# Modifying a nanobody against a bacterial alpha/beta fold hydrolase

The target hydrolase sequence: MSATPTYQTVSVPDSRTGSTIDVFYRDAGHKDAPVVLLLHGFPTSSHQYRGIISRLADKYRVVAPDLPGFGFSGAPEANTFAYTFDHLAEVVESFTDTIALNRYALYVFDYGAPVGFRLAASRPERVSALISQNGMHTRKVSVRAGIRFAPTGKRQRTRTATISARS

The starting nanobody: QVQLQESGGGLVQAGGSLRLSCKASGITSSINSTTWYRQAPGKERELVALIDTEGLPATVDSVKGRFTISRDNVQNTVYLEMNNLKPEDTAVYYCNAASLRRRAEYWGQGTQVTVSS

Folding the sequences together gives this model.
């Protein structure tokens, strides 16, 4: 039951454009469980991580949005929307505000990492940990803020990291 | 639309240093990030370091304190400074550039780094 994700879309304010962006996301696990915000890599969407989502959902609530321009999220034209990591991070932060995510670990892949680093810098009080993982074989990469997750869904202890405010 | 040319690989003794370069040409304004990967024989490709358009570097734990990634926007070149090299750093190093708006990534040809004991 907890391993089966729900699929939702929410309209997210984008202060840069004065408009909204539709953000599609997968949501799996118990609502009261500690939250893992999963930021997908390139050139994919949250779909490519459905296996790790189901493994984590036994112990965590996994929230996995599609970044603007990817998957089933809104994909505005480049002449009306600046496709930069700064802007994507602003939209993801607005997304977390919209669905009331006030505390979470970040789990980041590839292009999710620059977005996650920006979120950790802008809202450090919300970020309990940051884990970066790369590649098709999910070799774990521990960043300074991270909790390491084994490919089997096991949680491993990591050090509390210093989150840089200088980004 | 983006071509990457890697250079700076070679043979070096353990404890030595190398500086890899990844020069981008073409429509380089579309590049949002550049990533160094490496692949040792019989092993899977692994991320080593990443830098984005604001120059926010990140490295994996195994090379922390030894490798530094940096960017020269004038030269459209990303560098990987590798210090205190170890035999386990022996691999082909690949440069990867990515564009969010084009939903595309681009790869260099790879450059061999060999660290002898």
């Amino acid at each position: 039951m907890s391993a089966t994700p729900t699929y939702q879309t929410v309209s997210v304010p984008d202060s840069r454009t004065g408009s909204t962006i539709d953000v599609f996301y997968r949501d799996a696990g118990h609502k009261d469980a500690p939250v893992v915000l999963l930021l997908h890599g390139f050139p994919t969407s949250s779909h490519q991580y459905r296996g790790i989502i189901s493994r984590l959902a036994d112990k965590y609530r996994v929230v996995a949005p599609d970044l603007p321009g990817f998957g089933f999220s809104g994909a505005p034209e480049a002449n009306t929307f600046a496709y930069t990591f700064d802007h994507l991070a602003e939209v993801v932060e607005s997304f977390t505000d919209t669905i009331a995510l006030n505390r979470y670990a970040l789990y980041v892949f590839d292009y999710g990492a620059p977005v996650g680093f920006r979120l950790a810098a802008s809202r450090p009080e919300r970020v309990s940990a940051l884990i970066s993982q790369n590649g098709m074989h999910t070799r774990k990469v521990s960043v300074r803020a991270g909790i390491r997750f084994a490919p089997t869904g096991k949680r491993q202890r990591t050090r509390t990291a210093t989150i840089s405010a200088r980004s | 639309q983006v071509q990457l040319q890697e250079s700076g690989g070679g043979l070096v003794q353990a404890g030595g240093s190398l500086r890899l370069s990844c020069k981008a040409s073409g429509i380089t304004s579309s590049i949002n990030s550049t990533t160094w990967y490496r692949q040792a024989p019989g092993k899977e490709r692994e991320l080593v370091a990443l830098i984005d358009t604001e120059g926010l570097p990140a490295t994996v734990d195994s090379v922390k304190g030894r490798f530094t990634i940096s960017r020269d926007n004038v030269q459209n070149t990303v560098y990987l400074e590798m210090n205190n090299l170890k035999p386990e750093d022996t691999a082909v190093y690949y440069c990867n550039a990515a564009s969010l708006r084009r939903r595309a990534e681009y790869w260099g040809q790879g450059t061999q780094v060999t660290v002898s004991s």

The target site combines loop residues, including Phe42, Phe70, Tyr83 and Tyr111, with helical ones, including Phe85, Leu88, Pro114, Phe117 and Arg118. Numbering runs sequentially along each chain, not by an antibody scheme.

None of these nanobodies has been made or assayed, and every structure and binding effect is a prediction. Each step substitutes nanobody residues in the parent, the best design so far.

## Step 1: alanine 58 to valine, arginine 103 to phenylalanine

Ala58 in CDR2 touches target Phe117. Arg103 in CDR3 lies against target Gly69 and Phe70, hydrogen bonding to the Gly69 backbone. Predicted binding is sharply reduced. No reliable complex emerges, and either substitution could be responsible.

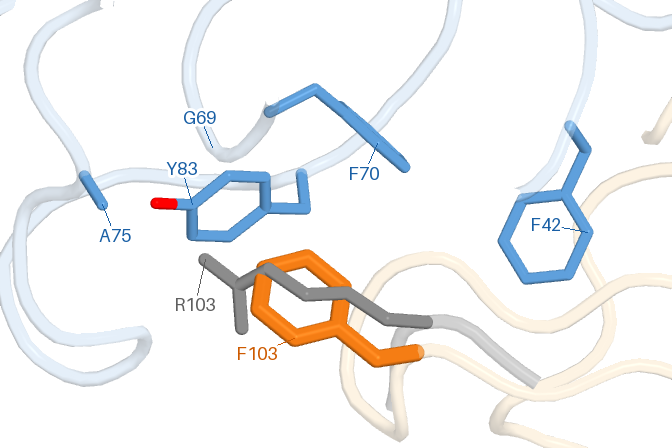
Arginine 103 to phenylalanine near target Gly69 and Phe70, with the old side chain gray, the new one orange and target residues blue. In every panel, a dashed line is a polar contact in that particular model; the discussion ignores those that don't recur across predictions.

## Step 2: alanine 98 to leucine, arginine 103 to phenylalanine

Ala98 in CDR3 contacts target Tyr111, while Arg103 bonds to target Gly69. The variant is a poorer predicted binder. Its placement is uncertain, so the fit of the leucine cannot be judged.

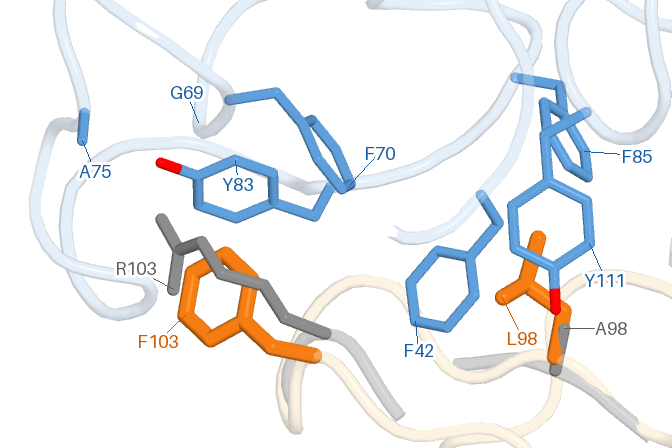
Alanine 98 to leucine and arginine 103 to phenylalanine, with target Phe70 and Tyr111.

## Step 3: alanine 58 to proline, leucine 100 to valine

Ala58 meets target Phe117, and Leu100 in CDR3 sits among target Phe70, Tyr83, Thr84, Phe85, Leu88 and Tyr111. The pair is predicted to be strongly deleterious, leaving no dependable binding geometry. Valine may underfill this pocket, or proline may distort CDR2.

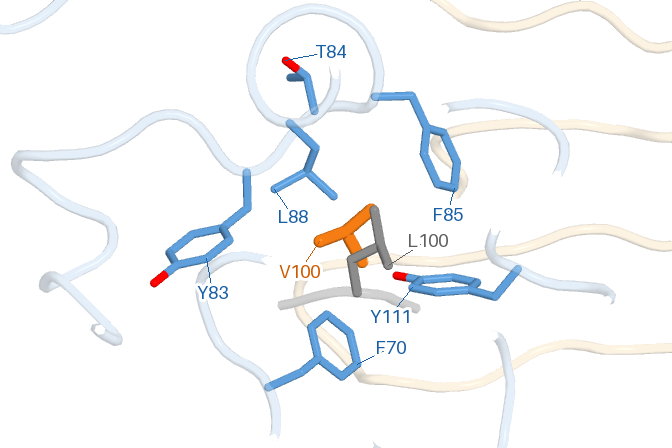
Leucine 100 to valine among target Phe70, Tyr83, Phe85 and Leu88.

## Step 4: leucine 50 to phenylalanine, aspartate 52 to asparagine

In CDR2, Leu50 rests on target Pro114, while Asp52 touches target Phe85 and forms a salt bridge with target Arg118. This design scores far below the parent and cannot be placed reliably. Neutral asparagine cannot keep the salt bridge, and phenylalanine may crowd the interface.

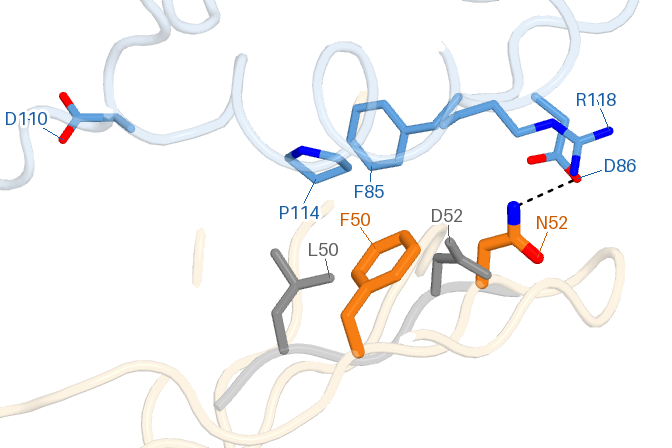
Leucine 50 to phenylalanine and aspartate 52 to asparagine, near target Pro114 and Arg118.

## Step 5: arginine 103 to phenylalanine

The arginine that bonds to target Gly69 is now replaced alone. Predicted binding is greatly reduced, with no settled pose. This parent may depend on that hydrogen bond, and the substitution could by itself account for the losses in steps 1 and 2.

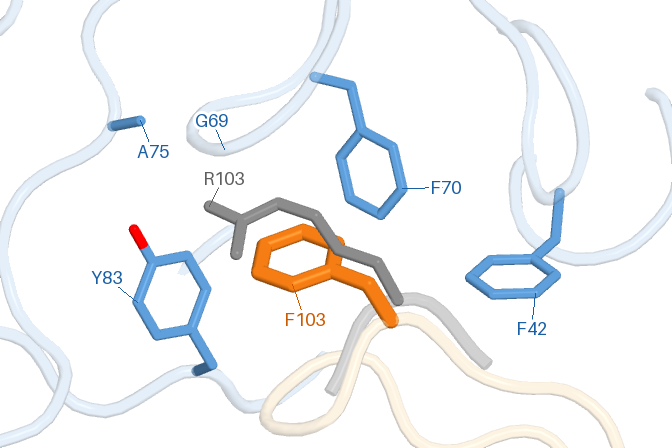
Arginine 103 to phenylalanine beside target Gly69, Phe70 and Tyr83.

## Step 6: asparagine 32 to leucine

Asn32 in CDR1 touches target Phe85 and hydrogen bonds to the backbone of target Tyr83. The substitution is predicted to destabilize the complex severely, and no convincing pose remains. Leucine is similar in size but lacks the amide, suggesting that the hydrogen bond matters.

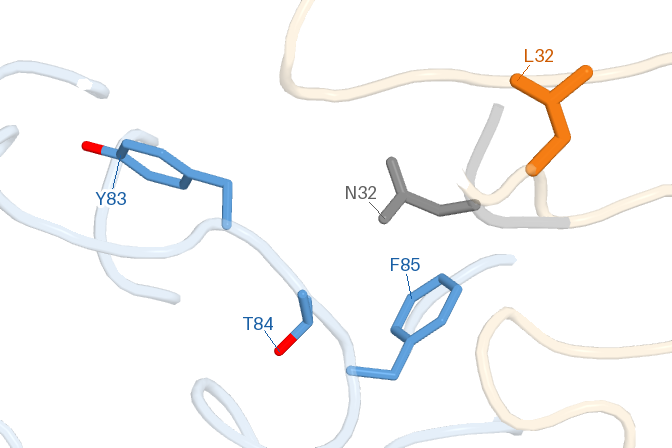
Asparagine 32 to leucine near target Tyr83 and Phe85.

## Step 7: proline 57 to leucine, alanine 98 to leucine

Pro57 in CDR2 has no persistent target contact, and Ala98 touches only target Tyr111. Predicted binding is greatly improved, and this design becomes the parent.

Leu98 reaches target Phe42 and Phe85 as well as Tyr111, plausibly filling space between the rings. Leu57 makes no lasting contact, but its neighbor Leu56 now meets target Phe117, perhaps because removing proline relaxes the loop. The credit cannot be divided between the two substitutions.

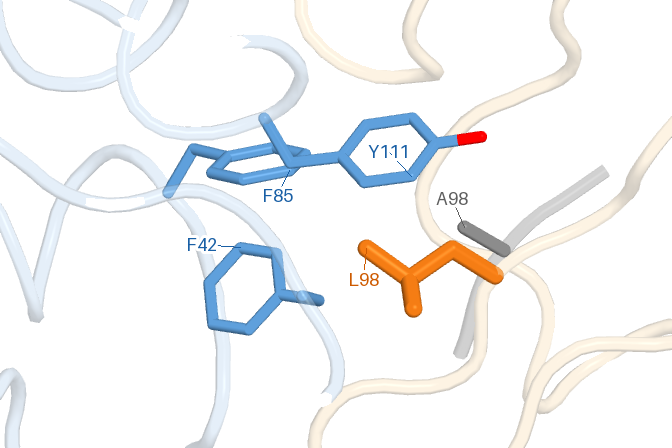
Alanine 98 to leucine among target Phe42, Phe85 and Tyr111.

## Step 8: asparagine 32 to aspartate, leucine 98 to isoleucine

Asn32 bonds to target Tyr83, and Leu98 lies against target Phe42, Phe85 and Tyr111. The variant scores below the parent. Asp32 loses the hydrogen bond, and Ile98 trades Phe42 and Phe85 for target Asp110. The nanobody shifts, breaking the salt bridge from its Glu54 to target Arg118. Contacts gained elsewhere apparently do not compensate.

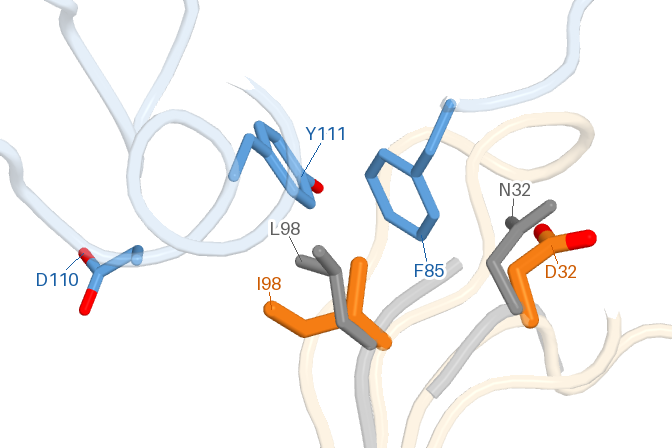
Asparagine 32 to aspartate and leucine 98 to isoleucine, with target Phe85, Asp110 and Tyr111.

## Step 9: asparagine 32 to tryptophan, arginine 101 to asparagine

Asn32 bonds to target Tyr83, and Arg101 in CDR3 lies along target Ala78 and Tyr83. The result is a much poorer predicted binder, docked differently. Trp32 touches target Phe85 without the Tyr83 bond, and Asn101 has no stable contact. Losing that bond is again a plausible cause, though it is not isolated.

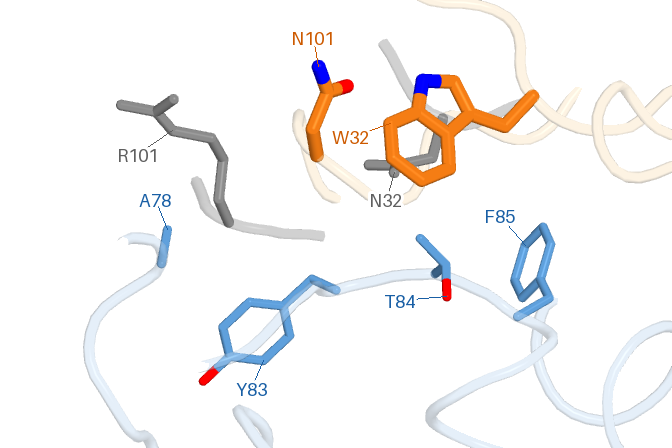
Asparagine 32 to tryptophan and arginine 101 to asparagine, near target Ala78, Tyr83 and Phe85.

## Step 10: leucine 50 to glutamate

In this parent, Leu50 contacts target Tyr111 and Pro114. The substitution is predicted to be highly deleterious, and the complex becomes ill defined. Burying a carboxylate against these rings probably costs hydration without supplying a charged partner.

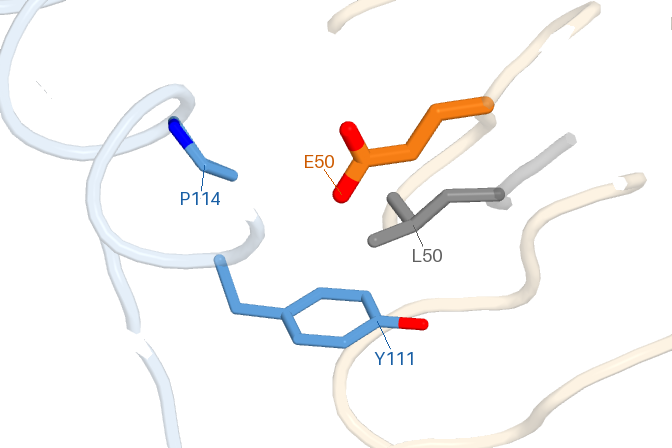
Leucine 50 to glutamate beside target Tyr111 and Pro114.

## Step 11: alanine 58 to phenylalanine, leucine 100 to histidine

Ala58 now touches target Met136, and Leu100 occupies the pocket around target Phe70 and Leu88. Predicted binding falls steeply, with no trustworthy pose. Polar histidine may suit the pocket badly, although added bulk at 58 could also contribute.

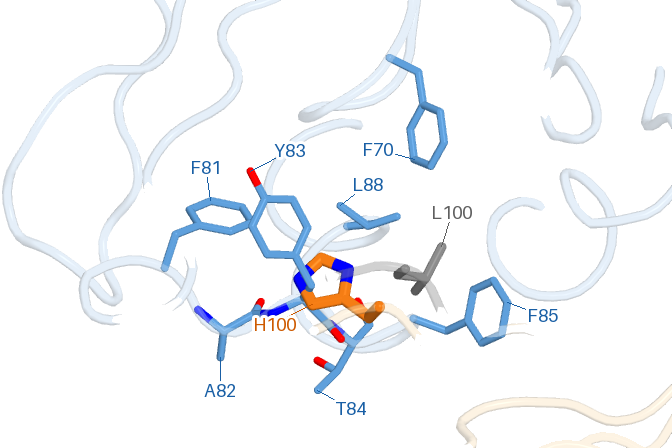
Leucine 100 to histidine among target Phe70, Tyr83, Phe85 and Leu88.

## Step 12: serine 33 to alanine

Ser33 in CDR1 rests against target Phe85. The substitution is predicted to stabilize the complex and is carried forward. Ala33 keeps Phe85 and adds target Tyr111. A methyl group likely suits these aromatic neighbors better than a hydroxyl that must shed water.

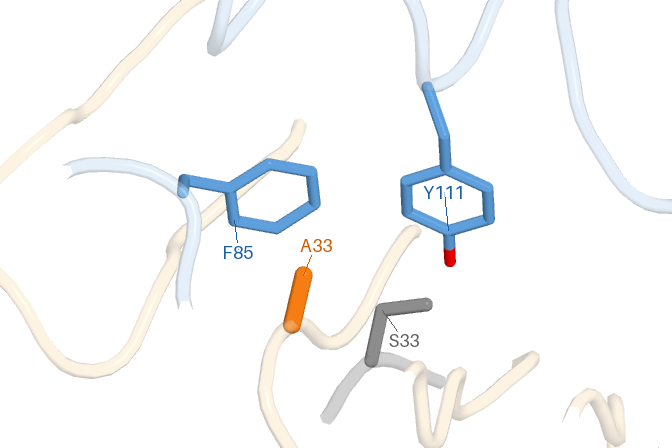
Serine 33 to alanine beside target Phe85 and Tyr111.

## Step 13: alanine 58 to valine, arginine 103 to phenylalanine

Ala58 only grazes target Phe117, while Arg103 hydrogen bonds to target Gly69 and Tyr83. Predicted binding is essentially unchanged, so the parent stays.

Val58 meets Phe117, and Phe103 lies against target Gly69, Phe70 and Tyr83, but the arginine's hydrogen bonds and some contacts elsewhere disappear. The same pair was very costly in step 1. The improved interface may depend less on Arg103.

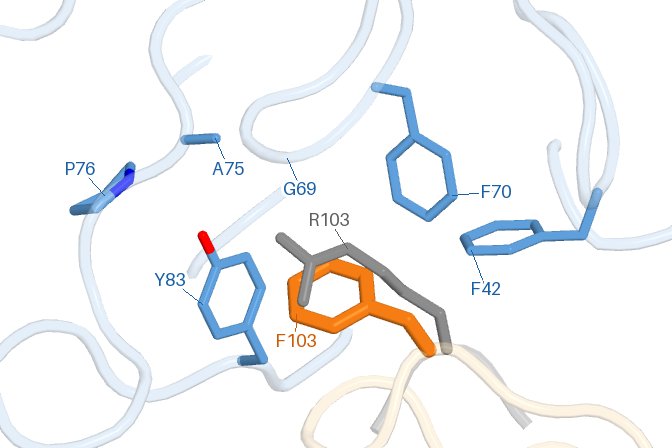
Arginine 103 to phenylalanine with target Gly69, Phe70 and Tyr83.

## Step 14: leucine 100 to phenylalanine

Leu100 is surrounded by target Phe70, Tyr83, Thr84, Phe85 and Leu88. The variant scores far below the parent. Phe100 keeps those neighbors and adds target Phe42, but the nanobody's Asn32 loses target Phe85 and its Arg101 loses target Ala78 and Tyr83. The larger ring seems to push adjoining parts of the interface apart.

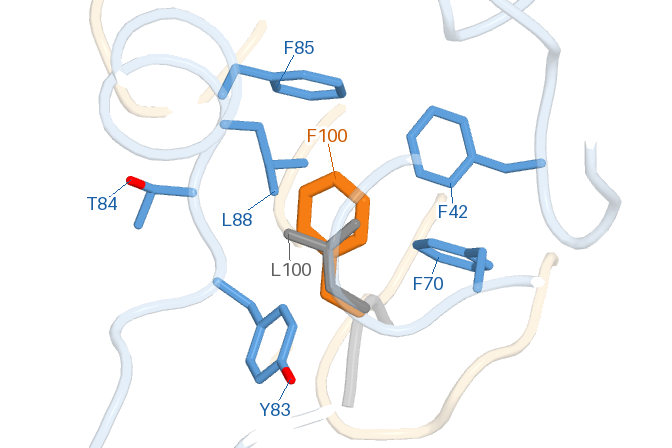
Leucine 100 to phenylalanine among target Phe42, Phe70, Tyr83 and Phe85.

## Step 15: leucine 50 to methionine, leucine 98 to aspartate

Both leucines touch target Tyr111, with Leu50 also on target Pro114 and Leu98 on target Phe42 and Phe85. The pair is predicted to destabilize the complex greatly, and no clear pose survives. A charge among aromatic rings is the likelier culprit, but methionine is not tested alone.

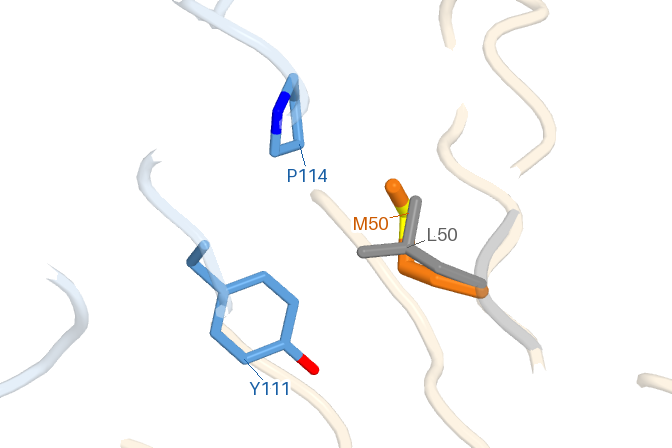
Leucine 50 to methionine near target Tyr111 and Pro114.

## Step 16: arginine 101 to alanine

Arg101 contacts target Ala78 and Tyr83. The substitution is predicted to be neutral and is not kept. Ala101 still touches Tyr83, so the long charged side chain appears dispensable. This points toward Trp32 as the larger problem in step 9.

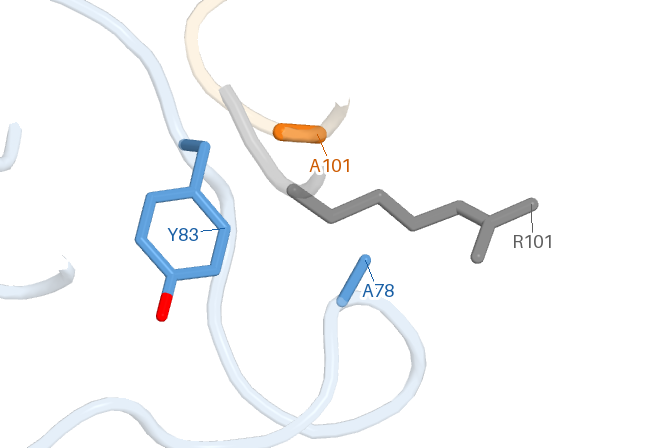
Arginine 101 to alanine near target Ala78 and Tyr83.

## Step 17: leucine 98 to valine, leucine 100 to tyrosine

These leucines flank target Phe85, with Leu98 reaching target Phe42 and Tyr111. The variant is a far poorer predicted binder. Val98 retains only Tyr111, and Tyr100 hydrogen bonds to the backbone of target Pro68. The nanobody shifts, losing hydrogen bonds from Asn32 to target Tyr83 and from Thr35 to target Tyr111. One side chain may be too short and the other too long.

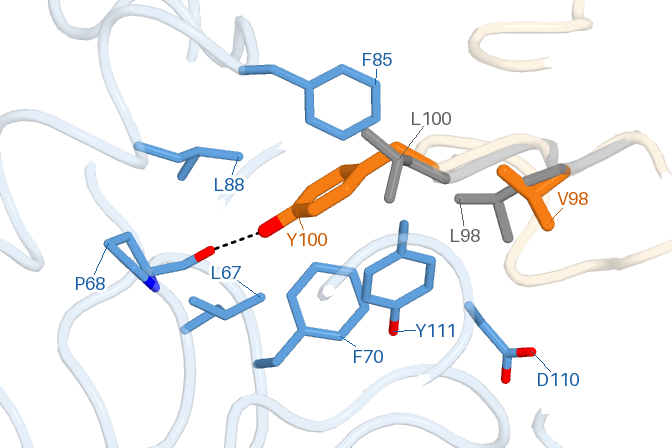
Leucine 98 to valine and leucine 100 to tyrosine, with target Pro68, Phe85 and Tyr111.

## Step 18: leucine 56 to tyrosine, leucine 100 to serine

Leu56 in CDR2 rests on target Phe117, and Leu100 fills its hydrophobic pocket. Predicted binding is markedly reduced, and the pose is unresolved. Small, polar serine probably leaves the pocket empty, while the effect of tyrosine remains unknown.

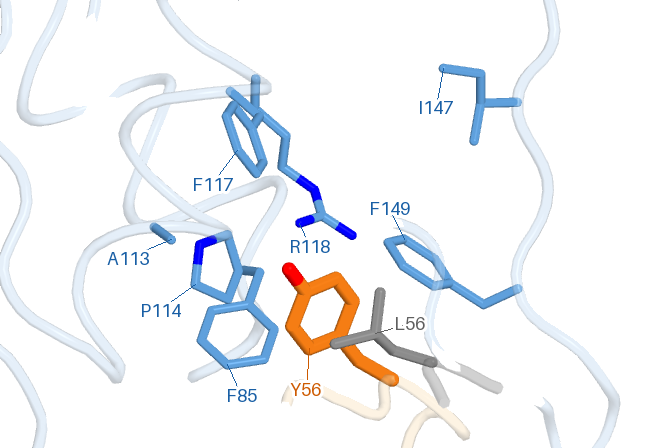
Leucine 56 to tyrosine near target Pro114, Phe117 and Arg118.

## The resulting design

The best design comes from step 12: QVQLQESGGGLVQAGGSLRLSCKASGITSSINATTWYRQAPGKERELVALIDTEGLLATVDSVKGRFTISRDNVQNTVYLEMNNLKPEDTAVYYCNALSLRRRAEYWGQGTQVTVSS

It carries serine 33 to alanine, proline 57 to leucine and alanine 98 to leucine. It is a far better predicted binder than the start, with an interface modelled at moderate confidence.

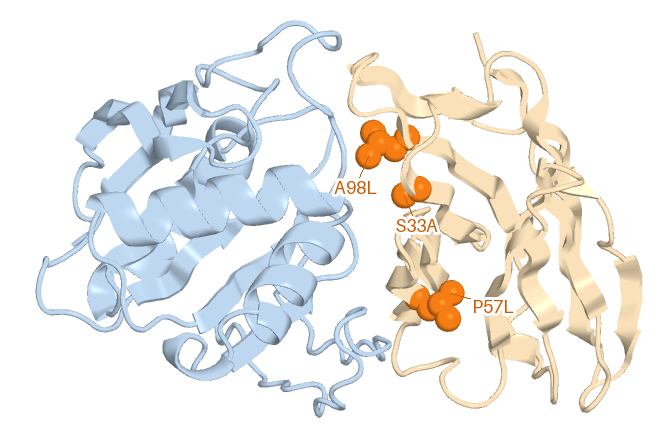
The final complex, with the target pale blue, the nanobody pale orange and side chains that differ from the start as orange spheres.

## What this target wants from a binder

The predictions favor closely fitted aliphatic side chains against the target's aromatic surface. That means nanobody Leu100 in the pocket by target Phe70 and Leu88, Leu98 among target Phe42, Phe85 and Tyr111, Ala33 by target Phe85 and Tyr111, and Leu50 against target Pro114. Leu57 accompanies Leu98 in the largest gain, though its own contribution is unknown.

Around this core, the models favor Asn32 bonding to the target Tyr83 backbone, and they retain Asp52 and Glu54 paired with target Arg118. Position 101 tolerates alanine, while replacing Arg103 is tolerated only in the improved parent, alongside Val58.

The predictions argue against charge at 50, larger rings at 100 and loss of the amide at 32. Paired substitutions also caution against smaller or polar residues at 98 and 100. An added contact seems to help only when the surrounding ones stay in place.